A binder for this site on a DUF4325 domain-containing protein from Gammaproteobacteria has to cover exposed leucine and aromatic side chains while accommodating the charged groups among them. The surface is mostly helical, with glycine-containing loops at its edge.

Target sequence: MINFEKLGGRVYVGRPDGVLARKYFKIDEYEQEKNFPVEIFFPDNARTLTSSFFLGMFGNSVRTAGSKEGFLTRFKFTANSQIMAEVDAGISEALSARK

Starting antibody Fv: VH: QVQLVQSGAEVKKPGASVKVSCKGSGYTDGLAYIHWVRQAPGQRLEWIGEINTIDGETKYNQKFKGRVTLTVDISASTAYMELSSLRSEDTAVYYCARAIPIRPFRGVFRIWGQGTLVTVSS VL: DVVMTQSPLSLPVTPGEPASISCRSSQSLVDSYGDIQLNWYLQKPGQSPQLLIYGASDRYSGVPDRFSGSGSGTDFTLKISRVEAEDVGVYYCMQGLQLPHTFGQGTKVEIK

Computed backbone of the complex, before any changes:
């Protein structure tokens, strides 16, 4: 389980910072070992998850899954409605990059 | 590229105030957290404080309590540090730096401004 | 405040040779989650500081693998396996555990 409470704060912005969070939670190991689904928990008071942060943390996983449905089968998000909308936007942005 | 661009060098007399600006460019999602650090000639780096640019919450090094004010203008993507009651020992290069307050990586300052020299002399 | 102490303060090196810098803190930098709140910065001549190592041992993106960090608790080491001319500057350790964040005195690395 990946719990954003371990990151502290309520604001998650910036692509390089997302890359640091990916490394901290060792998401590449989940991918290699195919240890899915991965539960992702946000605290109730989370305020901001920008597309830049999302792409840094999860973008490669979205592209590897190849679709929104495939990604969400592998990664299960529990968050408030604002954060969930930002997750959806980040998934769409990752898939539109064509690479 | 993400950059922090600071205002130019300042020369001030003791007792005056200085306000240094730190403008983010290349950001699509704002400044997030801005820290201020200074370096007097021949001295180590010294943390001054931080501002959360989303809600304006500040934390200060108690050494500067009552003399430093951190603010942000979100619409201009610009953070400010104002230091009052200047003394000669406040002569230093002042840096802004962007970090996120990710607990495991607190104090990880990835992007730094170019620095602003403030000289305090009579 | 957490006191950070570096040694040596001056480190002349020959290109191609290794270098080692020590940093000690006045209290443990391991937080309640077991994460180590120690970072290393390099300030090249005339430049702003740049991040090298975070979490005592993790290289930041784009930092050459000749840089390595180690340590836990109160004793930390930065090593450069093979110094290059571009590595000259002042190296600082910094603790991120408590406010105010504090830096070591710096270690000036220069070519002799």
């Amino acid at each position: 389980m990946i719990n954003f409470e371990k990151l502290g704060g309520r604001v998650y912005v910036g692509r390089p910072d997302g890359v640091l969070a990916r490394k901290y939670f060792k998401i590449d190991e989940y991918e290699q070992e195919k240890n899915f689904p991965v539960e992702i928990f946000f605290p109730d008071n989370a305020r901001t998850l920008t597309s830049s942060f999302f792409l840094g943390m999860f973008g490669n996983s979205v592209r590897t899954a190849g679709s929104k449905e495939g990604f969400l089968t592998r990664f299960k998000f529990t968050a408030n409605s604002q954060i969930m909308a930002e997750v959806d936007a980040g998934i769409s942005e990752a898939l539109s990059a064509r690479k | 590229q993400v950059q922090l661009v600071q205002s130019g060098a300042e020369v001030k007399k003791p007792g005056a105030s200085v306000k240094v600006s730190c403008k983010g460019s290349g950001y699509t999602d704002g400044l997030a957290y801005i820290h201020w650090v200074r370096q007097a000639p021949g001295q180590r780096l010294e943390w001054i404080g931080e501002i959360n640019t989303i809600d304006g919450e500040t934390k200060y090094n108690q050494k500067f309590k009552g003399r430093v004010t951190l603010t942000v203008d979100i619409s201009a993507s610009t953070a400010y540090m104002e230091l009052s009651s200047l003394r000669s020992e406040d002569t230093a290069v002042y840096y802004c730096a962007r970090a996120i307050p990710i607990r495991p990586f607190r104090g990880v300052f990835r992007i730094w401004g170019q620095g602003t020299l403030v000289t305090v002399s009579s | 405040d957490v006191v950070m102490t570096q040694s040596p303060l001056s480190l002349p090196v020959t290109p191609g040779e290794p270098a080692s810098i020590s940093c000690r803190s006045s209290q443990s930098l391991v937080d309640s989650y077991g994460d180590i709140q120690l970072n290393w910065y390099l300030q090249k001549p005339g430049q702003s500081p740049q991040l090298l190592i975070y979490g005592a041992s993790d290289r930041y993106s784009g930092v050459p693998d000749r840089f390595s960090g180690s340590g836990s608790g109160t004793d930390f080491t930065l090593k450069i396996s093979r110094v290059e001319a571009e590595d000259v500057g002042v190296y600082y350790c910094m603790q991120g555990l408590q406010l105010p964040h504090t830096f070591g005195q710096g270690t000036k690395v220069e070519i002799k």

All structures were predicted, and every effect was estimated by comparing computed assessments of the interface, with nothing measured experimentally. Each design was compared with the reference, the best design up to that point. Numbering is sequential along each chain rather than by an antibody scheme. Antibody residues are labelled VH or VL, and unlabelled residues belong to the target.

## VH P101I

The CDR-H3 edit VH P101I strengthened the modelled interaction and entered the reference. Proline had only grazed Leu7 and Gly8, whereas isoleucine hydrogen-bonded through its backbone to Asp17, probably using the amide hydrogen that proline lacks. VH Ile102 also reached Ala21, although VH Arg110 lost its salt bridge to Asp17.

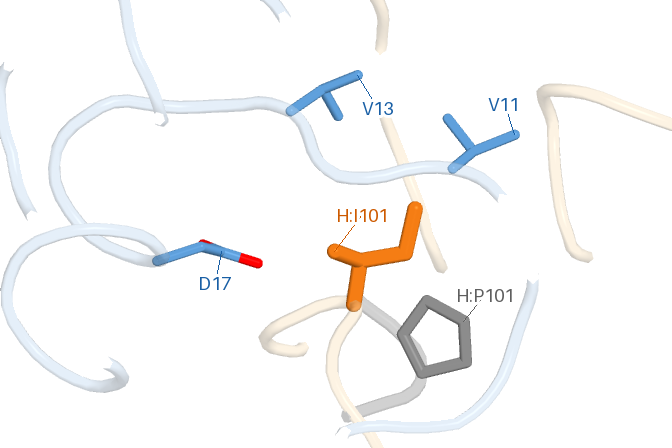
VH P101I is shown with the old side chain in gray, the new one in orange, and target Val11, Val13 and Asp17 in blue. Here and below, any dashes link polar atoms that lie close in one sampled model; a bond that most other predictions lack is treated as absent in the text.

## VL Y33F

VL Y33F, in CDR-L1, left the modelled interaction essentially unchanged and was not retained. Both rings lay against Lys6, suggesting that the tyrosine hydroxyl added little.

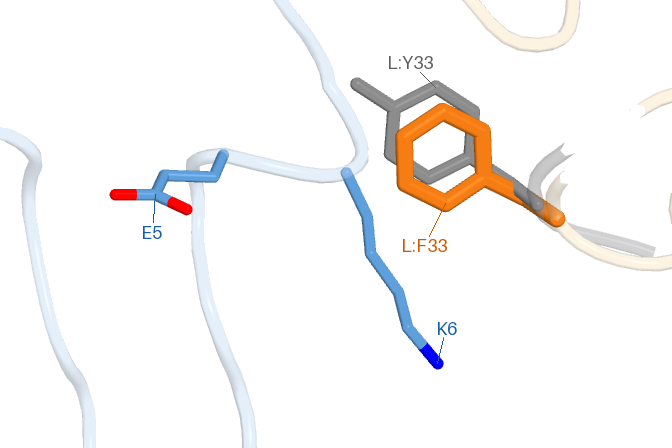
VL Y33F is shown beside target Glu5 and Lys6.

## VH R103P

With VH R103P in CDR-H3, the design greatly underperformed in silico. Arginine had rested against Leu7 and hydrogen-bonded to Tyr24 and the Lys6 backbone, while its own backbone bonded to that of Leu7. The proline design could not be placed reliably, so its contacts remained unknown, but proline has neither the side-chain nor the backbone donors of arginine.

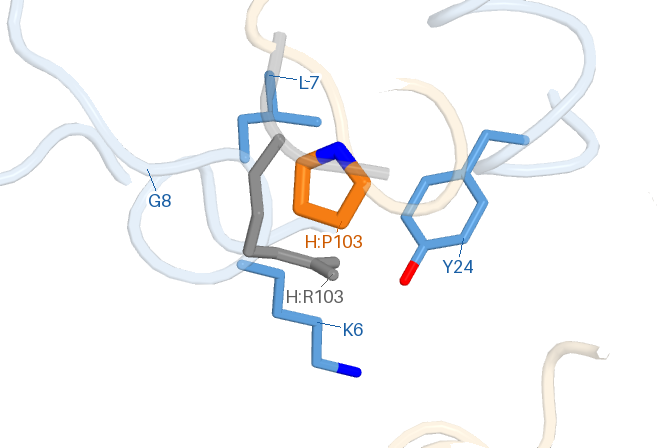
VH R103P is shown with target Lys6, Leu7, Gly8 and Tyr24.

## VL Y54E

The framework edit VL Y54E weakened the modelled interaction. Tyrosine had touched Leu20 and hydrogen-bonded to Lys23. Glutamate held no consistent contact, despite a charge that might have paired with the lysine, and VH Arg110 lost touch with Pro16. The reach and nonpolar face of the ring seemed more useful than a negative charge.

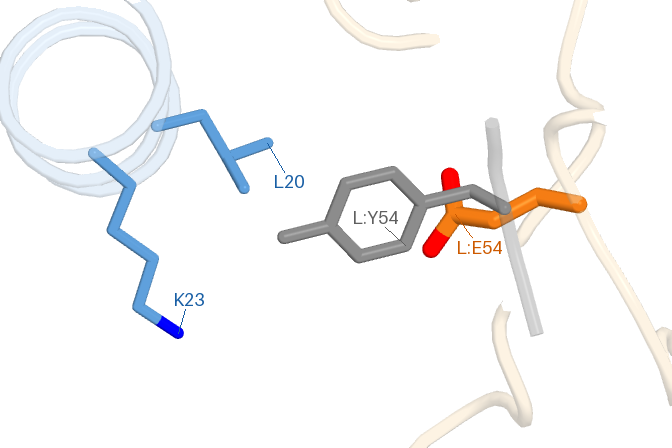
VL Y54E appears with target Leu20 and Lys23.

## VH I100P

The design carrying VH I100P in CDR-H3 outperformed the reference by a wide margin in silico and replaced it. Isoleucine had contacted Asp17 and Leu20, proline kept only Leu20, and VH Arg110 shifted from Pro16 to Leu20. These contacts did not explain so large a gain. Proline's restricted backbone may have favored a loop shape suited to the site.

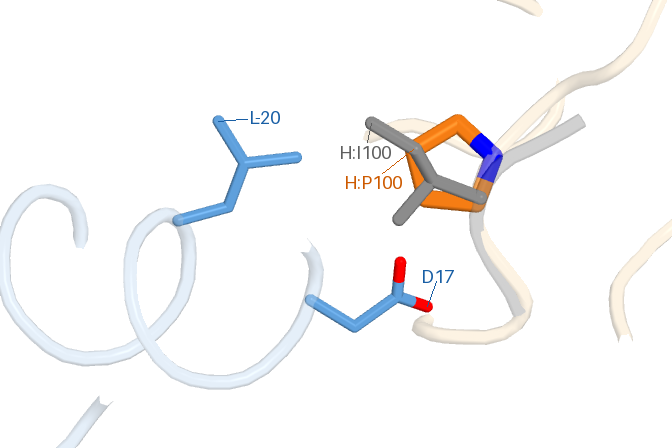
VH I100P is shown next to target Asp17 and Leu20.

## VH G30A

In CDR-H1, VH G30A made no appreciable difference in silico and was set aside. Neither glycine nor alanine engaged the target consistently. VH Ile102 lost its contact with Phe53, at no evident cost.

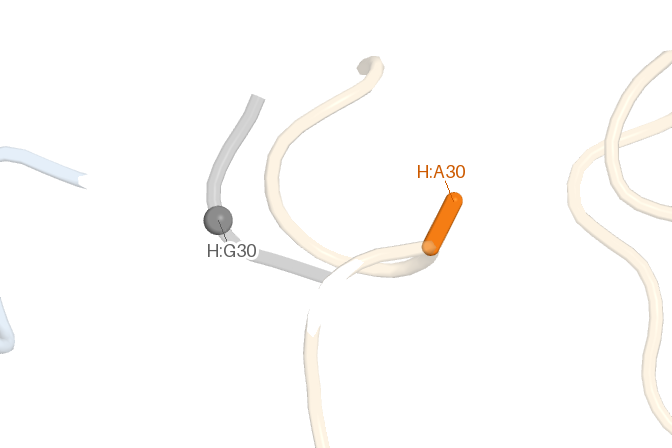
VH G30A is shown with the old binder overlaid on the new pose and no target residue near enough to draw.

## VH P104Y

The modelled interaction became much weaker with VH P104Y in CDR-H3. Proline had nestled against Leu7 and Tyr24. Tyrosine retained only Tyr24, and neighboring VH Arg103 also lost its packing against Leu7, suggesting that the larger ring disturbed the fit of this segment.

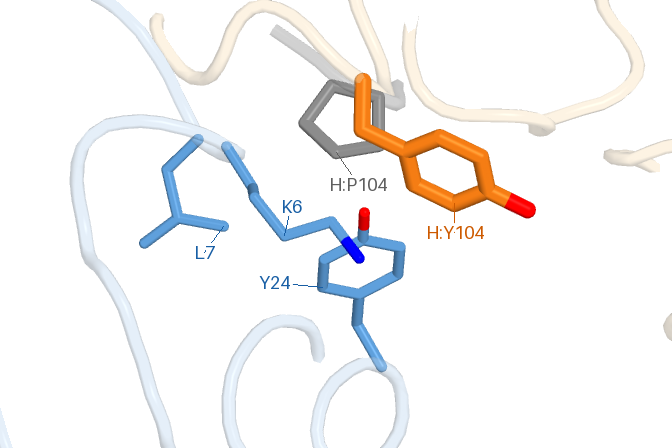
VH P104Y is drawn with target Lys6, Leu7 and Tyr24.

## VH P104S

VH P104S, at the same position, underperformed severely in silico. Serine exchanged proline's nonpolar contacts for hydrogen bonds to the Lys6 and Leu7 backbone. VH Pro100 gained contact with Asp17, but VH Ile102 left Ala21, and VH Arg103 lost its Leu7 packing and Tyr24 hydrogen bond. The new bonds apparently could not replace proline's shape and rigidity.

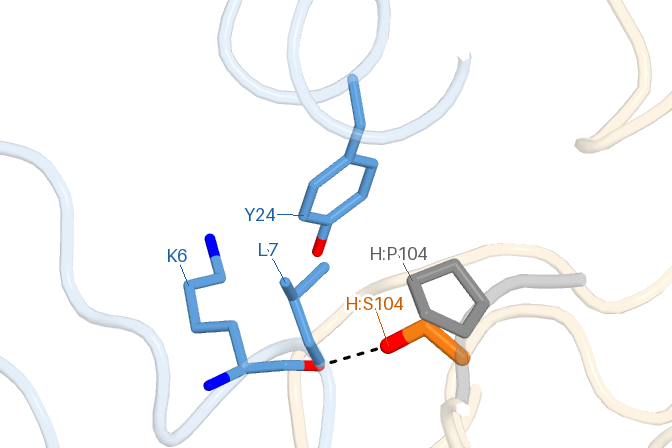
VH P104S appears alongside target Lys6, Leu7 and Tyr24.

## VH R106G

A weaker modelled interaction followed the CDR-H3 edit VH R106G. Arginine had merely brushed Leu7, Gly8 and Gly9, and glycine made no lasting contact. VH Ile102, however, lost Ala21 and Phe53, so the cost may have arisen indirectly from a more flexible loop.

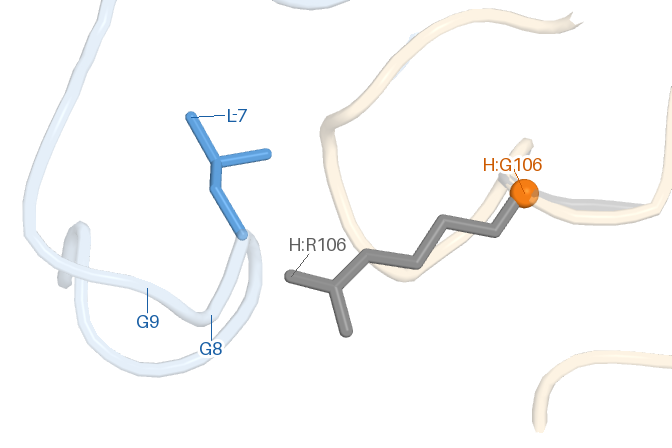
VH R106G is shown with target Leu7, Gly8 and Gly9.

## VL D35V

The CDR-L1 edit VL D35V underperformed in silico. Valine still touched Tyr24 but could not reproduce aspartate's hydrogen bond to it. VH Arg103 gained contact with Gly8 while losing its bonds to Lys6 and Tyr24, and VH Arg110 left Leu20. The aspartate plausibly helped organize the polar network around Tyr24.

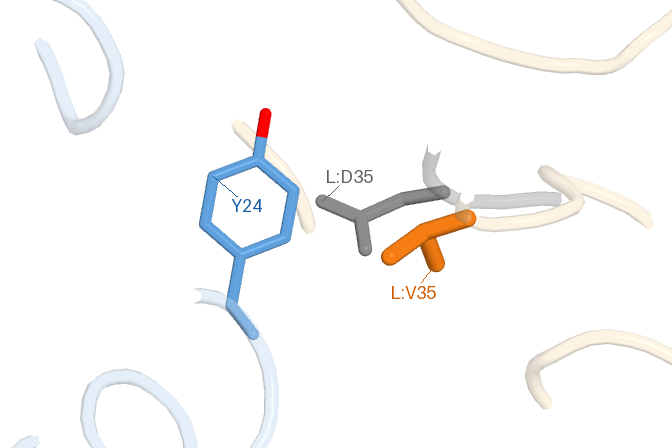
VL D35V is shown beside target Tyr24, with the old binder overlaid on the new pose.

## VH P104W

VH P104W made the modelled interaction far weaker. No dependable placement emerged to show what became of this CDR-H3 proline's contacts with Leu7 and Tyr24. Tryptophan may have been too bulky, but the serine result implied that size was only part of the requirement.

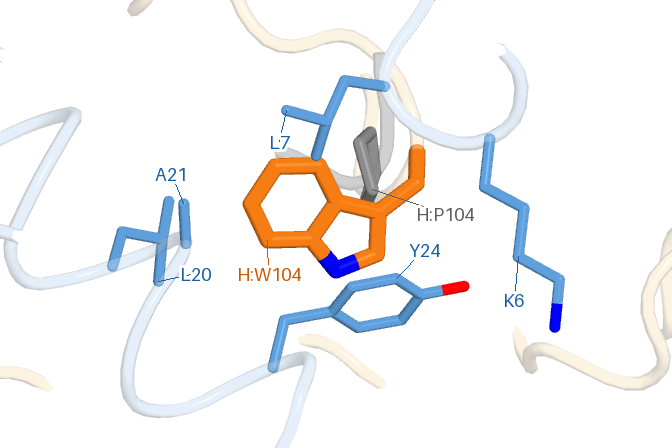
VH P104W is drawn with target Lys6, Leu7, Leu20, Ala21 and Tyr24.

## VH F105I

The design with VH F105I in CDR-H3 fell far below the reference in silico. Phenylalanine had spanned Leu20 and Tyr24, about a helical turn apart, whereas isoleucine reached only Leu20. A new backbone hydrogen bond from VL Arg59 to Lys23 did not compensate. Bridging that turn probably required the broad aromatic ring.

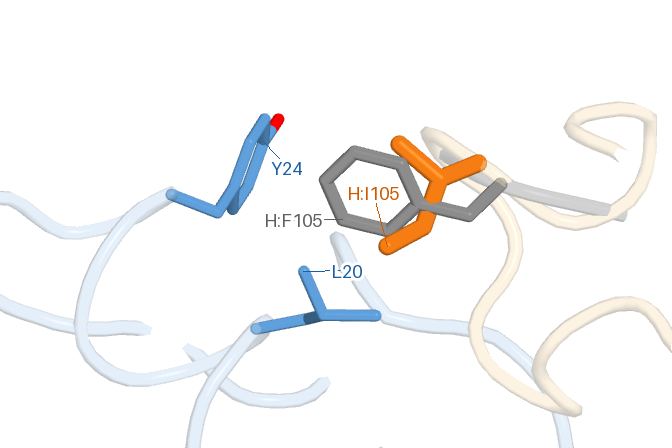
VH F105I appears with target Leu20 and Tyr24.

## VH R98Y

VH R98Y, at the base of CDR-H3, performed about as well as the reference in silico and was not adopted. Arginine had formed a salt bridge with Asp17 in the starting design, but in the reference it made only glancing contact, as did tyrosine. Loss of the contact between VH Ile102 and Phe53 was again tolerated.

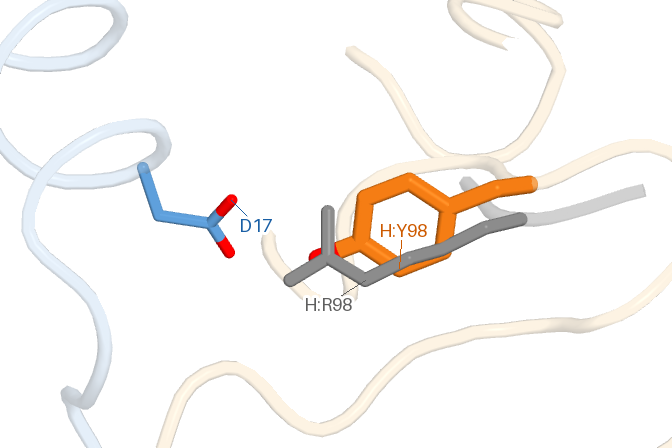
VH R98Y is shown near target Asp17.

## VH I101S

The modelled interaction grew stronger with VH I101S, and this CDR-H3 edit was carried forward. Serine preserved the backbone hydrogen bond to Asp17 and added a side-chain bond to the same residue. A small hydroxyl donor appeared to suit the carboxylate better than isoleucine's hydrocarbon.

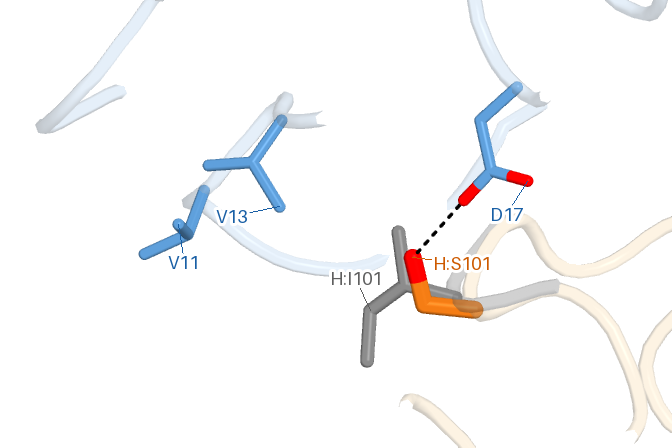
VH I101S is drawn with target Val11, Val13 and Asp17.

## VH R103L

In silico, the CDR-H3 edit VH R103L underperformed heavily. Leucine kept both the packing and the backbone hydrogen bond with Leu7, but lacked arginine's bonds to Tyr24 and the Lys6 backbone. This pointed to the guanidinium group as a major contributor.

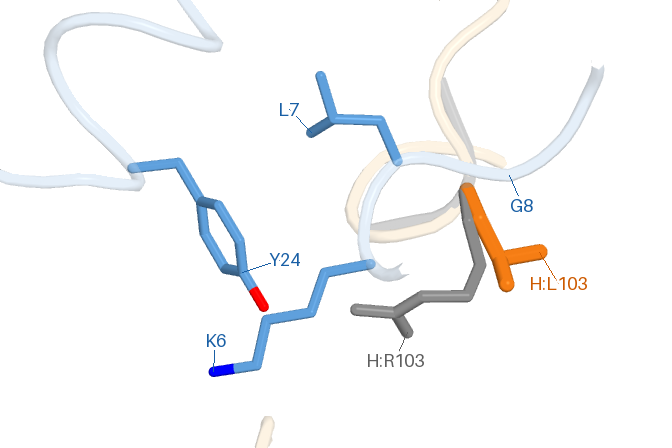
VH R103L appears beside target Lys6, Leu7, Gly8 and Tyr24.

## VH I102F

VH I102F, in CDR-H3, sharply weakened the modelled interaction. Isoleucine had fitted among Leu7, Leu20, Ala21 and Phe53, and phenylalanine traded Leu20 and Ala21 for Asp17. VH Pro100 likewise moved from Leu20 to Asp17, while VH Ser101 lost its hydrogen bonds to that aspartate. The ring was probably too large to fit without displacing the loop.

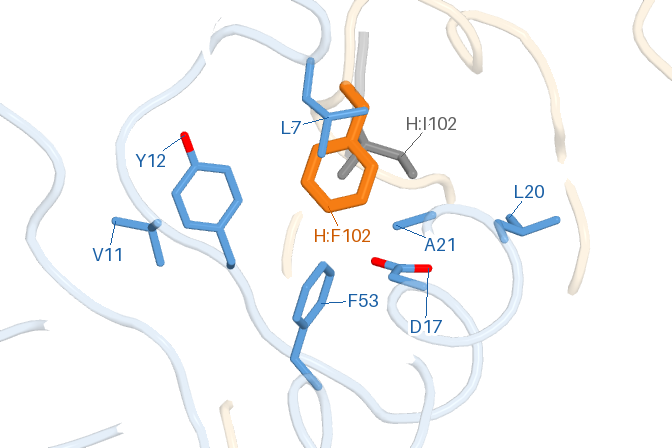
VH I102F is shown among target Leu7, Val11, Tyr12, Asp17, Leu20, Ala21 and Phe53.

## VH P100H

The design bearing VH P100H in CDR-H3 underperformed in silico. Histidine kept proline's contact with Leu20, added Pro16 and Asp17, and hydrogen-bonded to the latter. VH Leu31 reached Val13, while VH Ile102 exchanged Leu20 for Asp17. The added contacts presumably did not offset that shift or the loss of proline's backbone constraint.

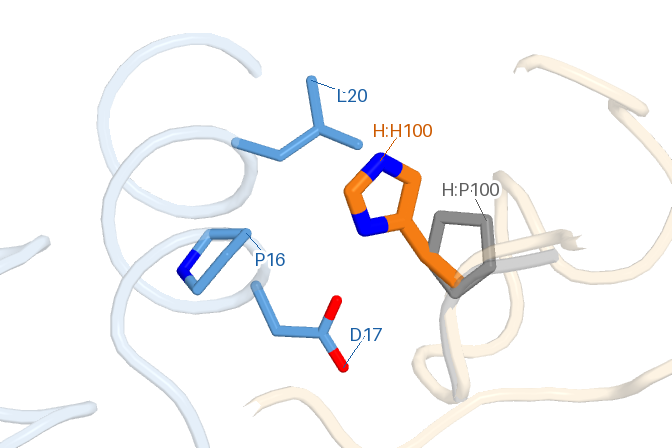
VH P100H is drawn with target Pro16, Asp17 and Leu20.

## Final design and site preferences

The best design differed from the start by VH I100P/P101S and far outperformed it in silico, with a confidently predicted interface.

Final sequence: VH: QVQLVQSGAEVKKPGASVKVSCKGSGYTDGLAYIHWVRQAPGQRLEWIGEINTIDGETKYNQKFKGRVTLTVDISASTAYMELSSLRSEDTAVYYCARAPSIRPFRGVFRIWGQGTLVTVSS VL: DVVMTQSPLSLPVTPGEPASISCRSSQSLVDSYGDIQLNWYLQKPGQSPQLLIYGASDRYSGVPDRFSGSGSGTDFTLKISRVEAEDVGVYYCMQGLQLPHTFGQGTKVEIK

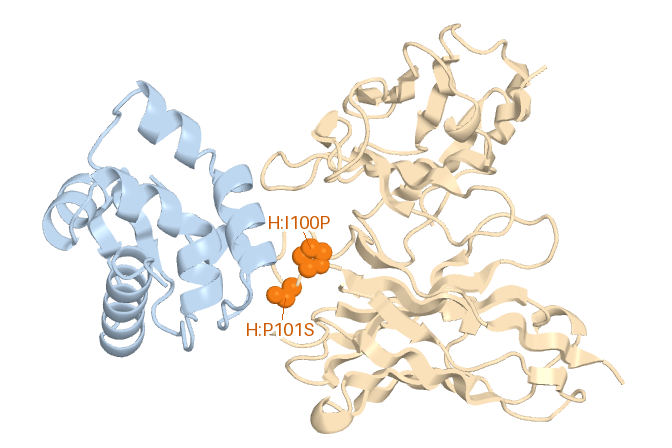
The whole final complex is shown with the target in pale blue, the binder in pale orange, and side chains that differ from the start as orange spheres.

The predictions favored an interface carried by VH positions 100 to 105. Proline was preferred at VH 100, against Leu20, and serine at VH 101, bonding to Asp17 through backbone and hydroxyl. VH 102 called for a branched aliphatic side chain among Leu7, Leu20, Ala21 and Phe53, and VH 103 for arginine's donors, reaching Tyr24 and the Lys6 backbone. Proline at VH 104 covered Leu7 and Tyr24, and an aromatic ring at VH 105 bridged Leu20 and Tyr24. VL Asp35 and VL Tyr54 supported this core by bonding to Tyr24 and Lys23, respectively, whereas VH 30, VH 98 and VL 33 tolerated the edits tried.

The predictions argued against proline at VH 101 or 103, aromatic bulk at VH 102 or 104, glycine at VH 106, glutamate at VL 54, and aliphatic replacements at VH 103, VH 105 or VL 35. They also disfavored giving up the prolines at VH 100 and 104, even in return for new hydrogen bonds.